The surface covered by this nanobody is mostly helical, with hydrophobic side chains lying among acidic and basic ones and a short loop alongside. It belongs to a co-chaperone DjlA N-terminal domain-containing protein from Pirellulaceae. All structures and effects described here are computed predictions, and binding was never measured.

Target sequence: MNYLDELRGIVLADRKITPSEVTLIERYLVADKTLDLDDVKFLVELMKAADEVCPEFDAILFPCVRSVILEDGQVTTDECLVLMELLCSGDEIRQSERNLIDSIFQQIKSPSPEFVRLYNAVFGAACSVN

Starting nanobody: QVQLQESGGGLVQAGGSLRLSCATSTHTDSIYTMAWFRQAPGKEREFVAVLRFDDGSTDYANSVKNRFTISRDNAKNTVYLQMNSLKPEDTAVYYCAAIAYSSGGGYGGFSLNWGQGTQVTVSS

Here is the predicted structure of the unmutated complex.
């Protein structure tokens, strides 16, 4: 049993991400060898499993996403899919999520067509990911 | 990059106390969380304690609860591990580690940083 299975079980049991569970996530991230897309996918999985998410979760989620996405200066197809899952996790795209996408777009020198489409979808309408 | 330097390790008798320090090269405003890990010879590195900087939340491994306390002194850019009621099985190299903001203040990404470690030896 590892931290990932424990965290998944705790969130699924009560469908909440609490400050104590964010502390468990911090232990996992510190212990991880590298911060990568699998870490982002896991955080998004937890967020989608929860009905209630504490504000502390965004404080870990958004810097993790920025670090992973901006590592090589381009947003890959897989990274775009993970970003779309993040944005559609709730009923609407939150302003903090819009700010995240805008900050990534401003830092990418030559955004891929996929990421340009995502950017335009975020700033043109509510999330409609298929 | 945040540089981390542990100090305060040494030899201590069982039942005794030590305080480890982890000094950071940067302002604590740039740090999201700090943690202590330890590694005994022939064993995997294990979690000891964690402190989240924004609200002061802490957590501990079950093996050290009620004996170890993690704390910070922002004026000195230092995190401490107070270790009481030490046991021979606490013998290990103790590492501090940090999740820090890569461009400061939370507008950047994260970086993961580890110190070089300090030896704690508990004799029976």
């Amino acid at each position: 049993m590892n931290y990932l299975d424990e965290l998944r079980g705790i969130v699924l049991a009560d469908r909440k991400i609490t400050p104590s569970e964010v502390t468990l996530i911090e232990r996992y991230l510190v212990a991880d060898k590298t911060l990568d897309l699998d870490d982002v996918k896991f955080l998004v999985e937890l967020m989608k499993a929860a009905d209630e998410v504490c504000p502390e979760f965004d404080a870990i989620l958004f810097p993790c996403v920025r670090s992973v996405i901006l590592e090589d200066g381009q947003v890959t197809t897989d990274e775009c899919l993970v970003l779309m899952e993040l944005l559609c996790s709730g009923d609407e795209i939150r302003q903090s999520e819009r700010n995240l996408i805008d900050s990534i777009f401003q830092q990418i020198k030559s955004p891929s067509p996929e990421f340009v489409r995502l950017y335009n979808a975020v700033f043109g309408a509510a999330c409609s990911v298929n | 990059q945040v540089q981390l330097q542990e100090s305060g390790g040494g030899l201590v008798q069982a039942g005794g106390s030590l305080r480890l320090s982890c000094a950071t090269s940067t302002h604590t405003d740039s740090i999201y969380t700090m943690a202590w890990f330890r590694q005994a010879p022939g064993k995997e590195r294990e979690f000891v304690a964690v402190l989240r900087f924004d609200d002061g939340s802490t957590d501990y491994a079950n093996s050290v609860k009620n004996r170890f306390t993690i704390s910070r002194d922002n004026a000195k850019n230092t995190v401490y591990l107070q270790m009481n009621s030490l046991k021979p099985e606490d013998t290990a190299v103790y590492y501090c580690a940090a999740i820090a903001y890569s461009s400061g203040g939370g507008y950047g990404g994260f970086s993961l940083n580890w110190g070089q470690g300090t030896q704690v030896t508990v004799s029976s």

Residues are numbered sequentially along each chain, not by an antibody scheme. Initially, nanobody Y32, T33 and R52 gather around target E26, while D59 in CDR2 pairs with target R27. Nanobody F37, I99 and W114 cover target V30, and F110 in CDR3 rests on a hydrophobic patch formed by target L35, I60, P63 and C64. Each mutant is made from the current lead and compared with it, beginning with this design.

A35T/D59Q/Y107G is predicted to weaken binding greatly. D59Q removes the charge that pairs with target R27, whereas nanobody A35 and Y107 only graze the target. The lost salt bridge is a plausible cause, but the mutant cannot be placed reliably on the target, so its contacts are unknown.

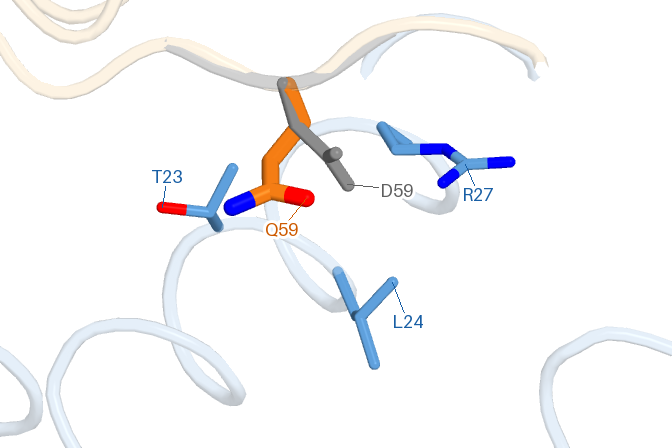
D59Q is overlaid on the earlier pose near target T23, L24 and R27, with the old side chain gray, the new one orange and target residues blue. The close-ups each come from a single predicted structure, whose polar contacts are dashed; some don't hold up in repeat predictions, and the text doesn't count them.

With T33N/F110Y, predicted affinity decreases sharply, and no dependable binding mode emerges. F110Y adds a hydroxyl to a ring that sits on the hydrophobic patch, where shedding water could be costly. T33N alters a neighbor of target E26, however, and may share the blame.

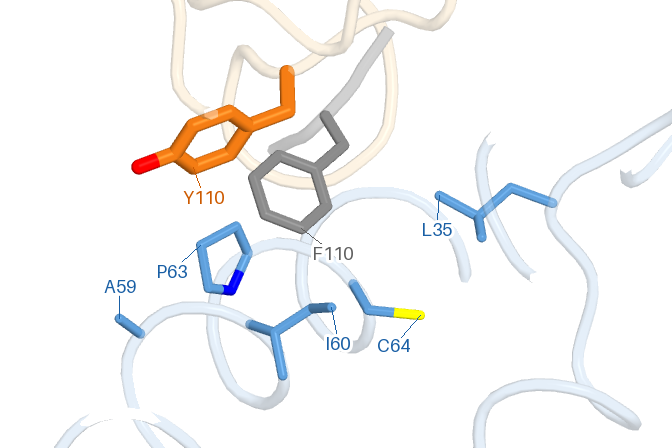
F110Y is overlaid on the earlier pose beside target L35, I60, P63 and C64.

Y32R/F110I is predicted to strengthen binding. Where tyrosine offers target E26 a hydrogen bond, arginine forms a salt bridge and also hydrogen-bonds to the backbone of target E56. Nanobody T33 gains a hydrogen bond to E26, although R52 in CDR2 loses its salt bridge there. The smaller isoleucine keeps the hydrophobic patch covered and retains a backbone hydrogen bond to target S67. Better charge pairing or an easier fit could explain the gain, and this mutant becomes the current lead.

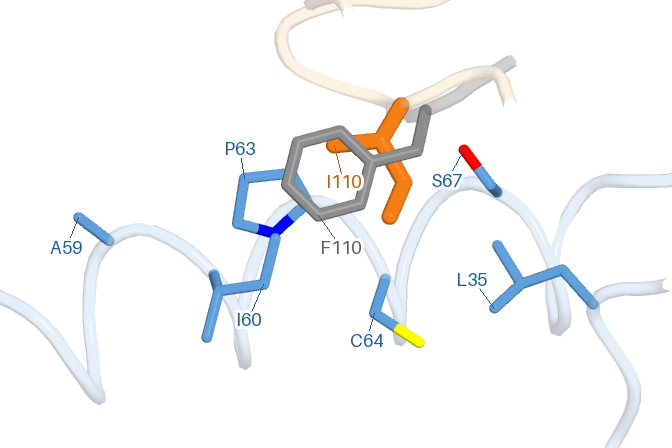
F110I is shown with target L35, I60, P63, C64 and S67.

A97F/G108I is predicted to destabilize the complex severely. In the current lead, A97 lies at the edge of target V30, and the G108 backbone hydrogen-bonds to target R66. Bulky replacements may crowd these sites or reshape CDR3, but the modelled complex is too uncertain to tell.

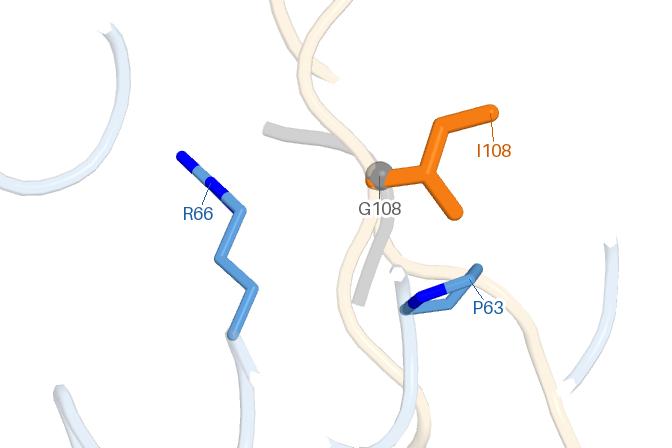
G108I is shown near target P63 and R66.

For D55R/A98L/G109S, predicted affinity decreases. D55R turns a like-charge encounter with target E56 into a salt bridge, which should be favorable. Yet nanobody L98 finds no lasting partner, S109 only skims the surface, and V50 and L112 lose contact with target T23 and V30, respectively. Enlarging two small CDR3 residues may cost more than the new ion pair returns.

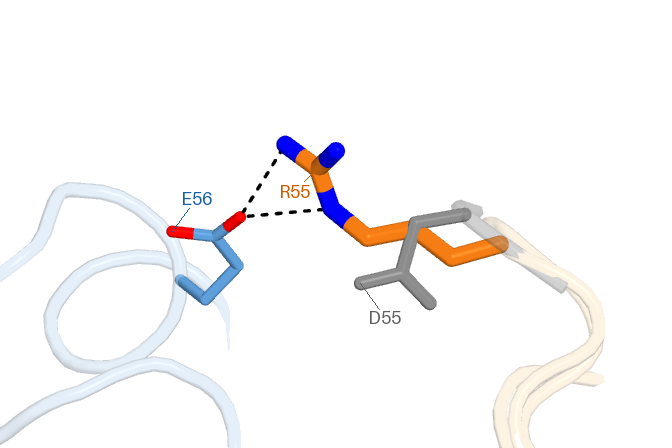
D55R is shown with target E56.

G108P/L112F is predicted to weaken binding. Leucine at 112 nestles against target L29, V30, K33, T34 and L35, while phenylalanine reaches only the leucines. Proline at 108 gives up the backbone hydrogen bond to target R66, and nanobody I110 slips off target L35. Either replacement could be loosening the fit of CDR3.

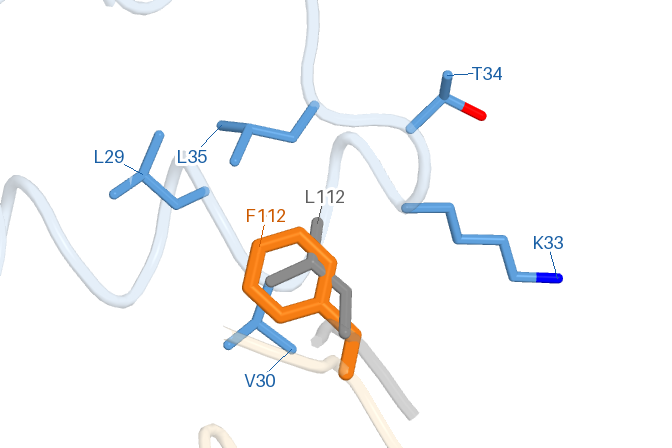
L112F is shown among target L29, V30, K33, T34 and L35.

R32F/I99L/I110F brings a large decrease in predicted affinity. Phenylalanine at 32 keeps the packing of arginine but cannot supply its salt bridge or side-chain hydrogen bond. Leucine at 99 shifts from target E26 and V30 to L29, and nanobody G108 loses its bond to target R66. Nanobody R52 regains its salt bridge with target E26, apparently without making up the difference, while position 110 keeps the same partners.

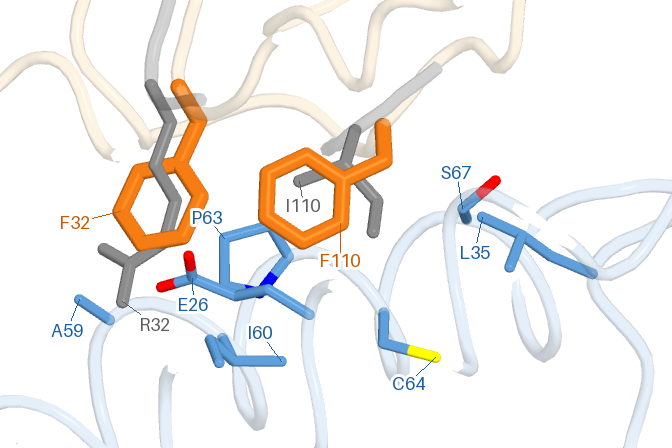
I110F and R32F are shown with target E26, L35, A59, I60, P63 and C64.

R32F/T33R is predicted to destabilize the complex greatly. The positive charge moves one residue along CDR1, at the expense of both the arginine and the threonine that bond to target E26. No trustworthy pose results, which suggests that a nearby charge cannot substitute for the original geometry.

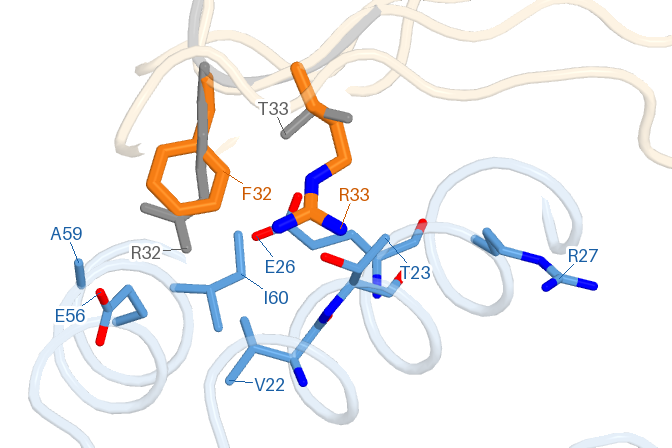
R32F and T33R are overlaid on the earlier pose near target T23, E26, R27 and E56.

Predicted affinity falls steeply with I99F/I110F. The two isoleucines of the current lead lie against target E26 and V30 and against the hydrophobic patch. Two aromatic rings may be more than these surfaces can accommodate, although the mutant has no reliable pose in which to check this.

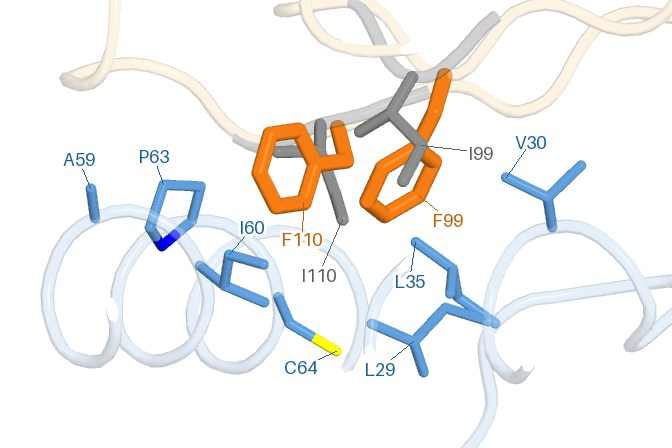
I110F and I99F are shown with target L29, V30, L35, I60 and P63.

D55R/G106V/Y107S is predicted to stabilize the complex. Arginine at 55 again replaces likely repulsion with a salt bridge to target E56, and here it also touches target P19. Valine at 106 adds a backbone hydrogen bond to target R66, while serine at 107 preserves the one made by tyrosine. All three replacements pass into the current lead. The contrast with D55R/A98L/G109S shows why a replacement cannot be judged apart from its companions.

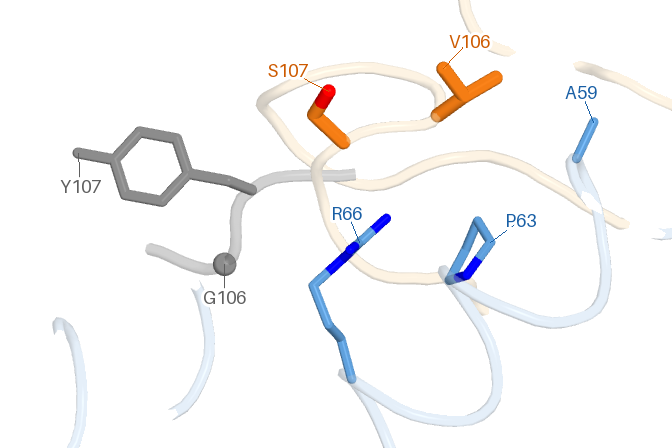
Y107S and G106V are shown near target A59, P63 and R66, with the old nanobody overlaid on the new pose.

A100S/Y101L/I110F is predicted to weaken binding. Leucine at 101 contacts target I60 and P63 but loses the hydrogen bond from tyrosine to the backbone of target A59. Nanobody R32 also draws away from target A59 and I60. These losses may outweigh gains such as the contact of F110 with target L35. Position 100 has no stable partner before or after.

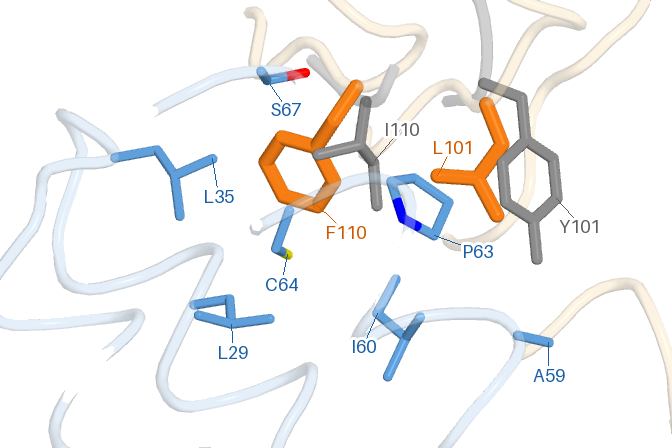
I110F and Y101L are shown with target L35, A59, I60 and P63.

With R32Y/G108N, predicted affinity decreases greatly, and the nanobody's placement becomes uncertain. Restoring tyrosine removes the charge facing target E26, and asparagine may restrict the backbone that glycine presents to target R66. The two effects cannot be separated.

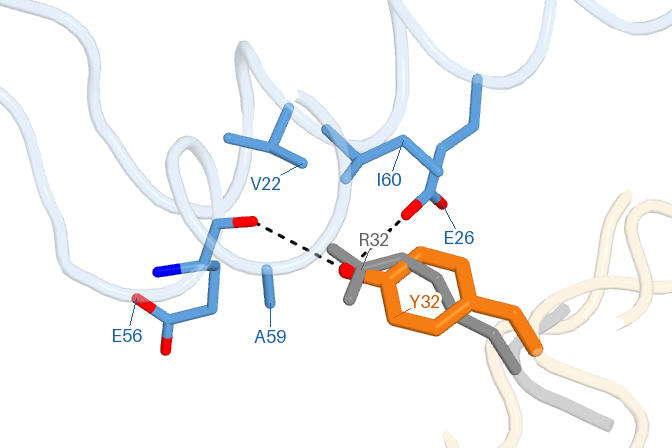
R32Y is shown with target E26, E56, A59 and I60.

R32I/D59M is predicted to weaken binding drastically. Both replacements put hydrophobic side chains where the current lead makes salt bridges, to target E26 and R27 respectively. No credible complex is obtained, perhaps because covering charged groups without pairing them is unfavorable.

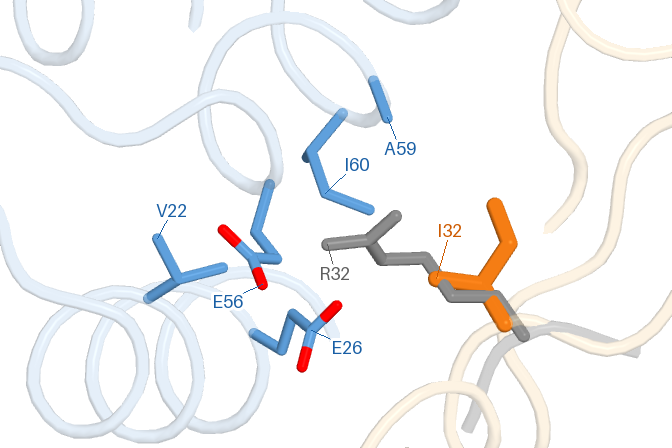
R32I is shown near target V22, E26, E56 and I60.

R32I/R55W/S107D is predicted to destabilize the complex severely. Isoleucine at 32 hardly reaches target E26, and tryptophan at 55 meets target E56 with packing and a hydrogen bond instead of an ion pair. Aspartate at 107 keeps the backbone bond to target R66, but nanobody Y101 loses its bond to target A59. Removing both salt bridges is a likely explanation.

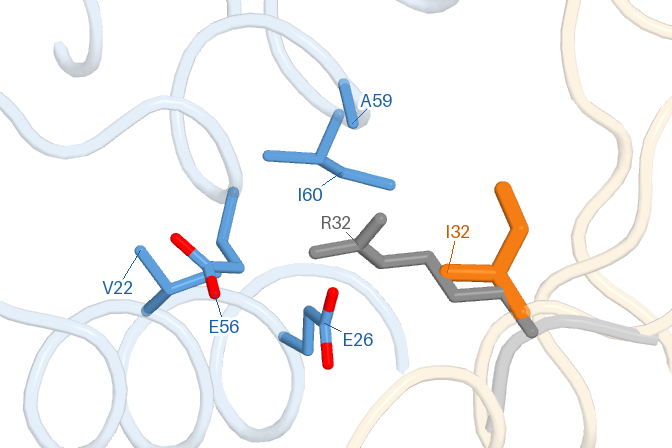
R32I is shown beside target E26, A59 and I60.

With M34V/S111E, predicted affinity increases. Neither position makes a persistent contact with the target, before or after. Elsewhere, nanobody R52 gains contact with target V22, while nanobody R32, V50 and L112 each lose some packing. The contacts do not explain the improvement, which might arise indirectly through loop shape. This mutant becomes the current lead.

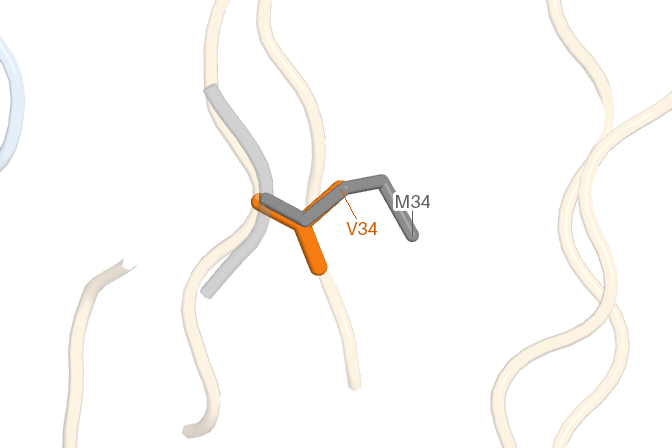
M34V is shown with no target residue close enough to draw.

G109L/I110F is predicted to weaken binding. Leucine at 109 adds packing against target R66 and S67, and phenylalanine keeps the partners of isoleucine, but nanobody R52 loses contact with target V22 and E56. Extra bulk in CDR3 may shift the nanobody at the expense of CDR2, and the current lead is retained.

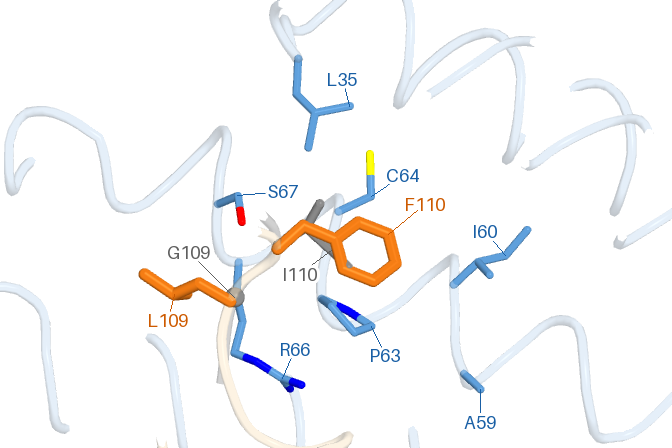
I110F and G109L are shown with target L35, I60, P63, R66 and S67.

The best design overall carries Y32R/M34V/D55R/G106V/Y107S/F110I/S111E. Its interface is modelled with confidence, and its predicted affinity is much higher than that of the starting nanobody.

Final sequence: QVQLQESGGGLVQAGGSLRLSCATSTHTDSIRTVAWFRQAPGKEREFVAVLRFDRGSTDYANSVKNRFTISRDNAKNTVYLQMNSLKPEDTAVYYCAAIAYSSGGVSGGIELNWGQGTQVTVSS

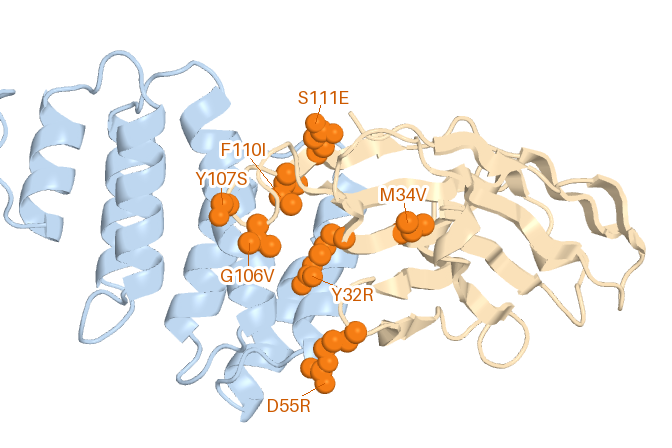
The whole final complex is shown with the target pale blue, the nanobody pale orange and side chains that differ from the start as orange spheres.

Against this target, the predictions favor arginines at nanobody positions 32 and 55 to pair with target E26 and E56, supported by hydrogen bonds from nanobody T33, R52 and Y101. They favor isoleucine at 99 and 110 to cover target V30 and the hydrophobic patch, with framework aromatics F37, F47 and W114 completing the packing. Nanobody residues 106 to 108 hold target R66 through their backbone, so loop shape probably matters there, and the favored designs keep glycine at 108 and 109.

The predictions disfavor mutants that remove the charge at 32, enlarge the small residues at 97, 98, 108 or 109, or return an aromatic ring to 110. Because every mutant combines replacements, these preferences are inferred from patterns across the series, and none is established for a single residue alone.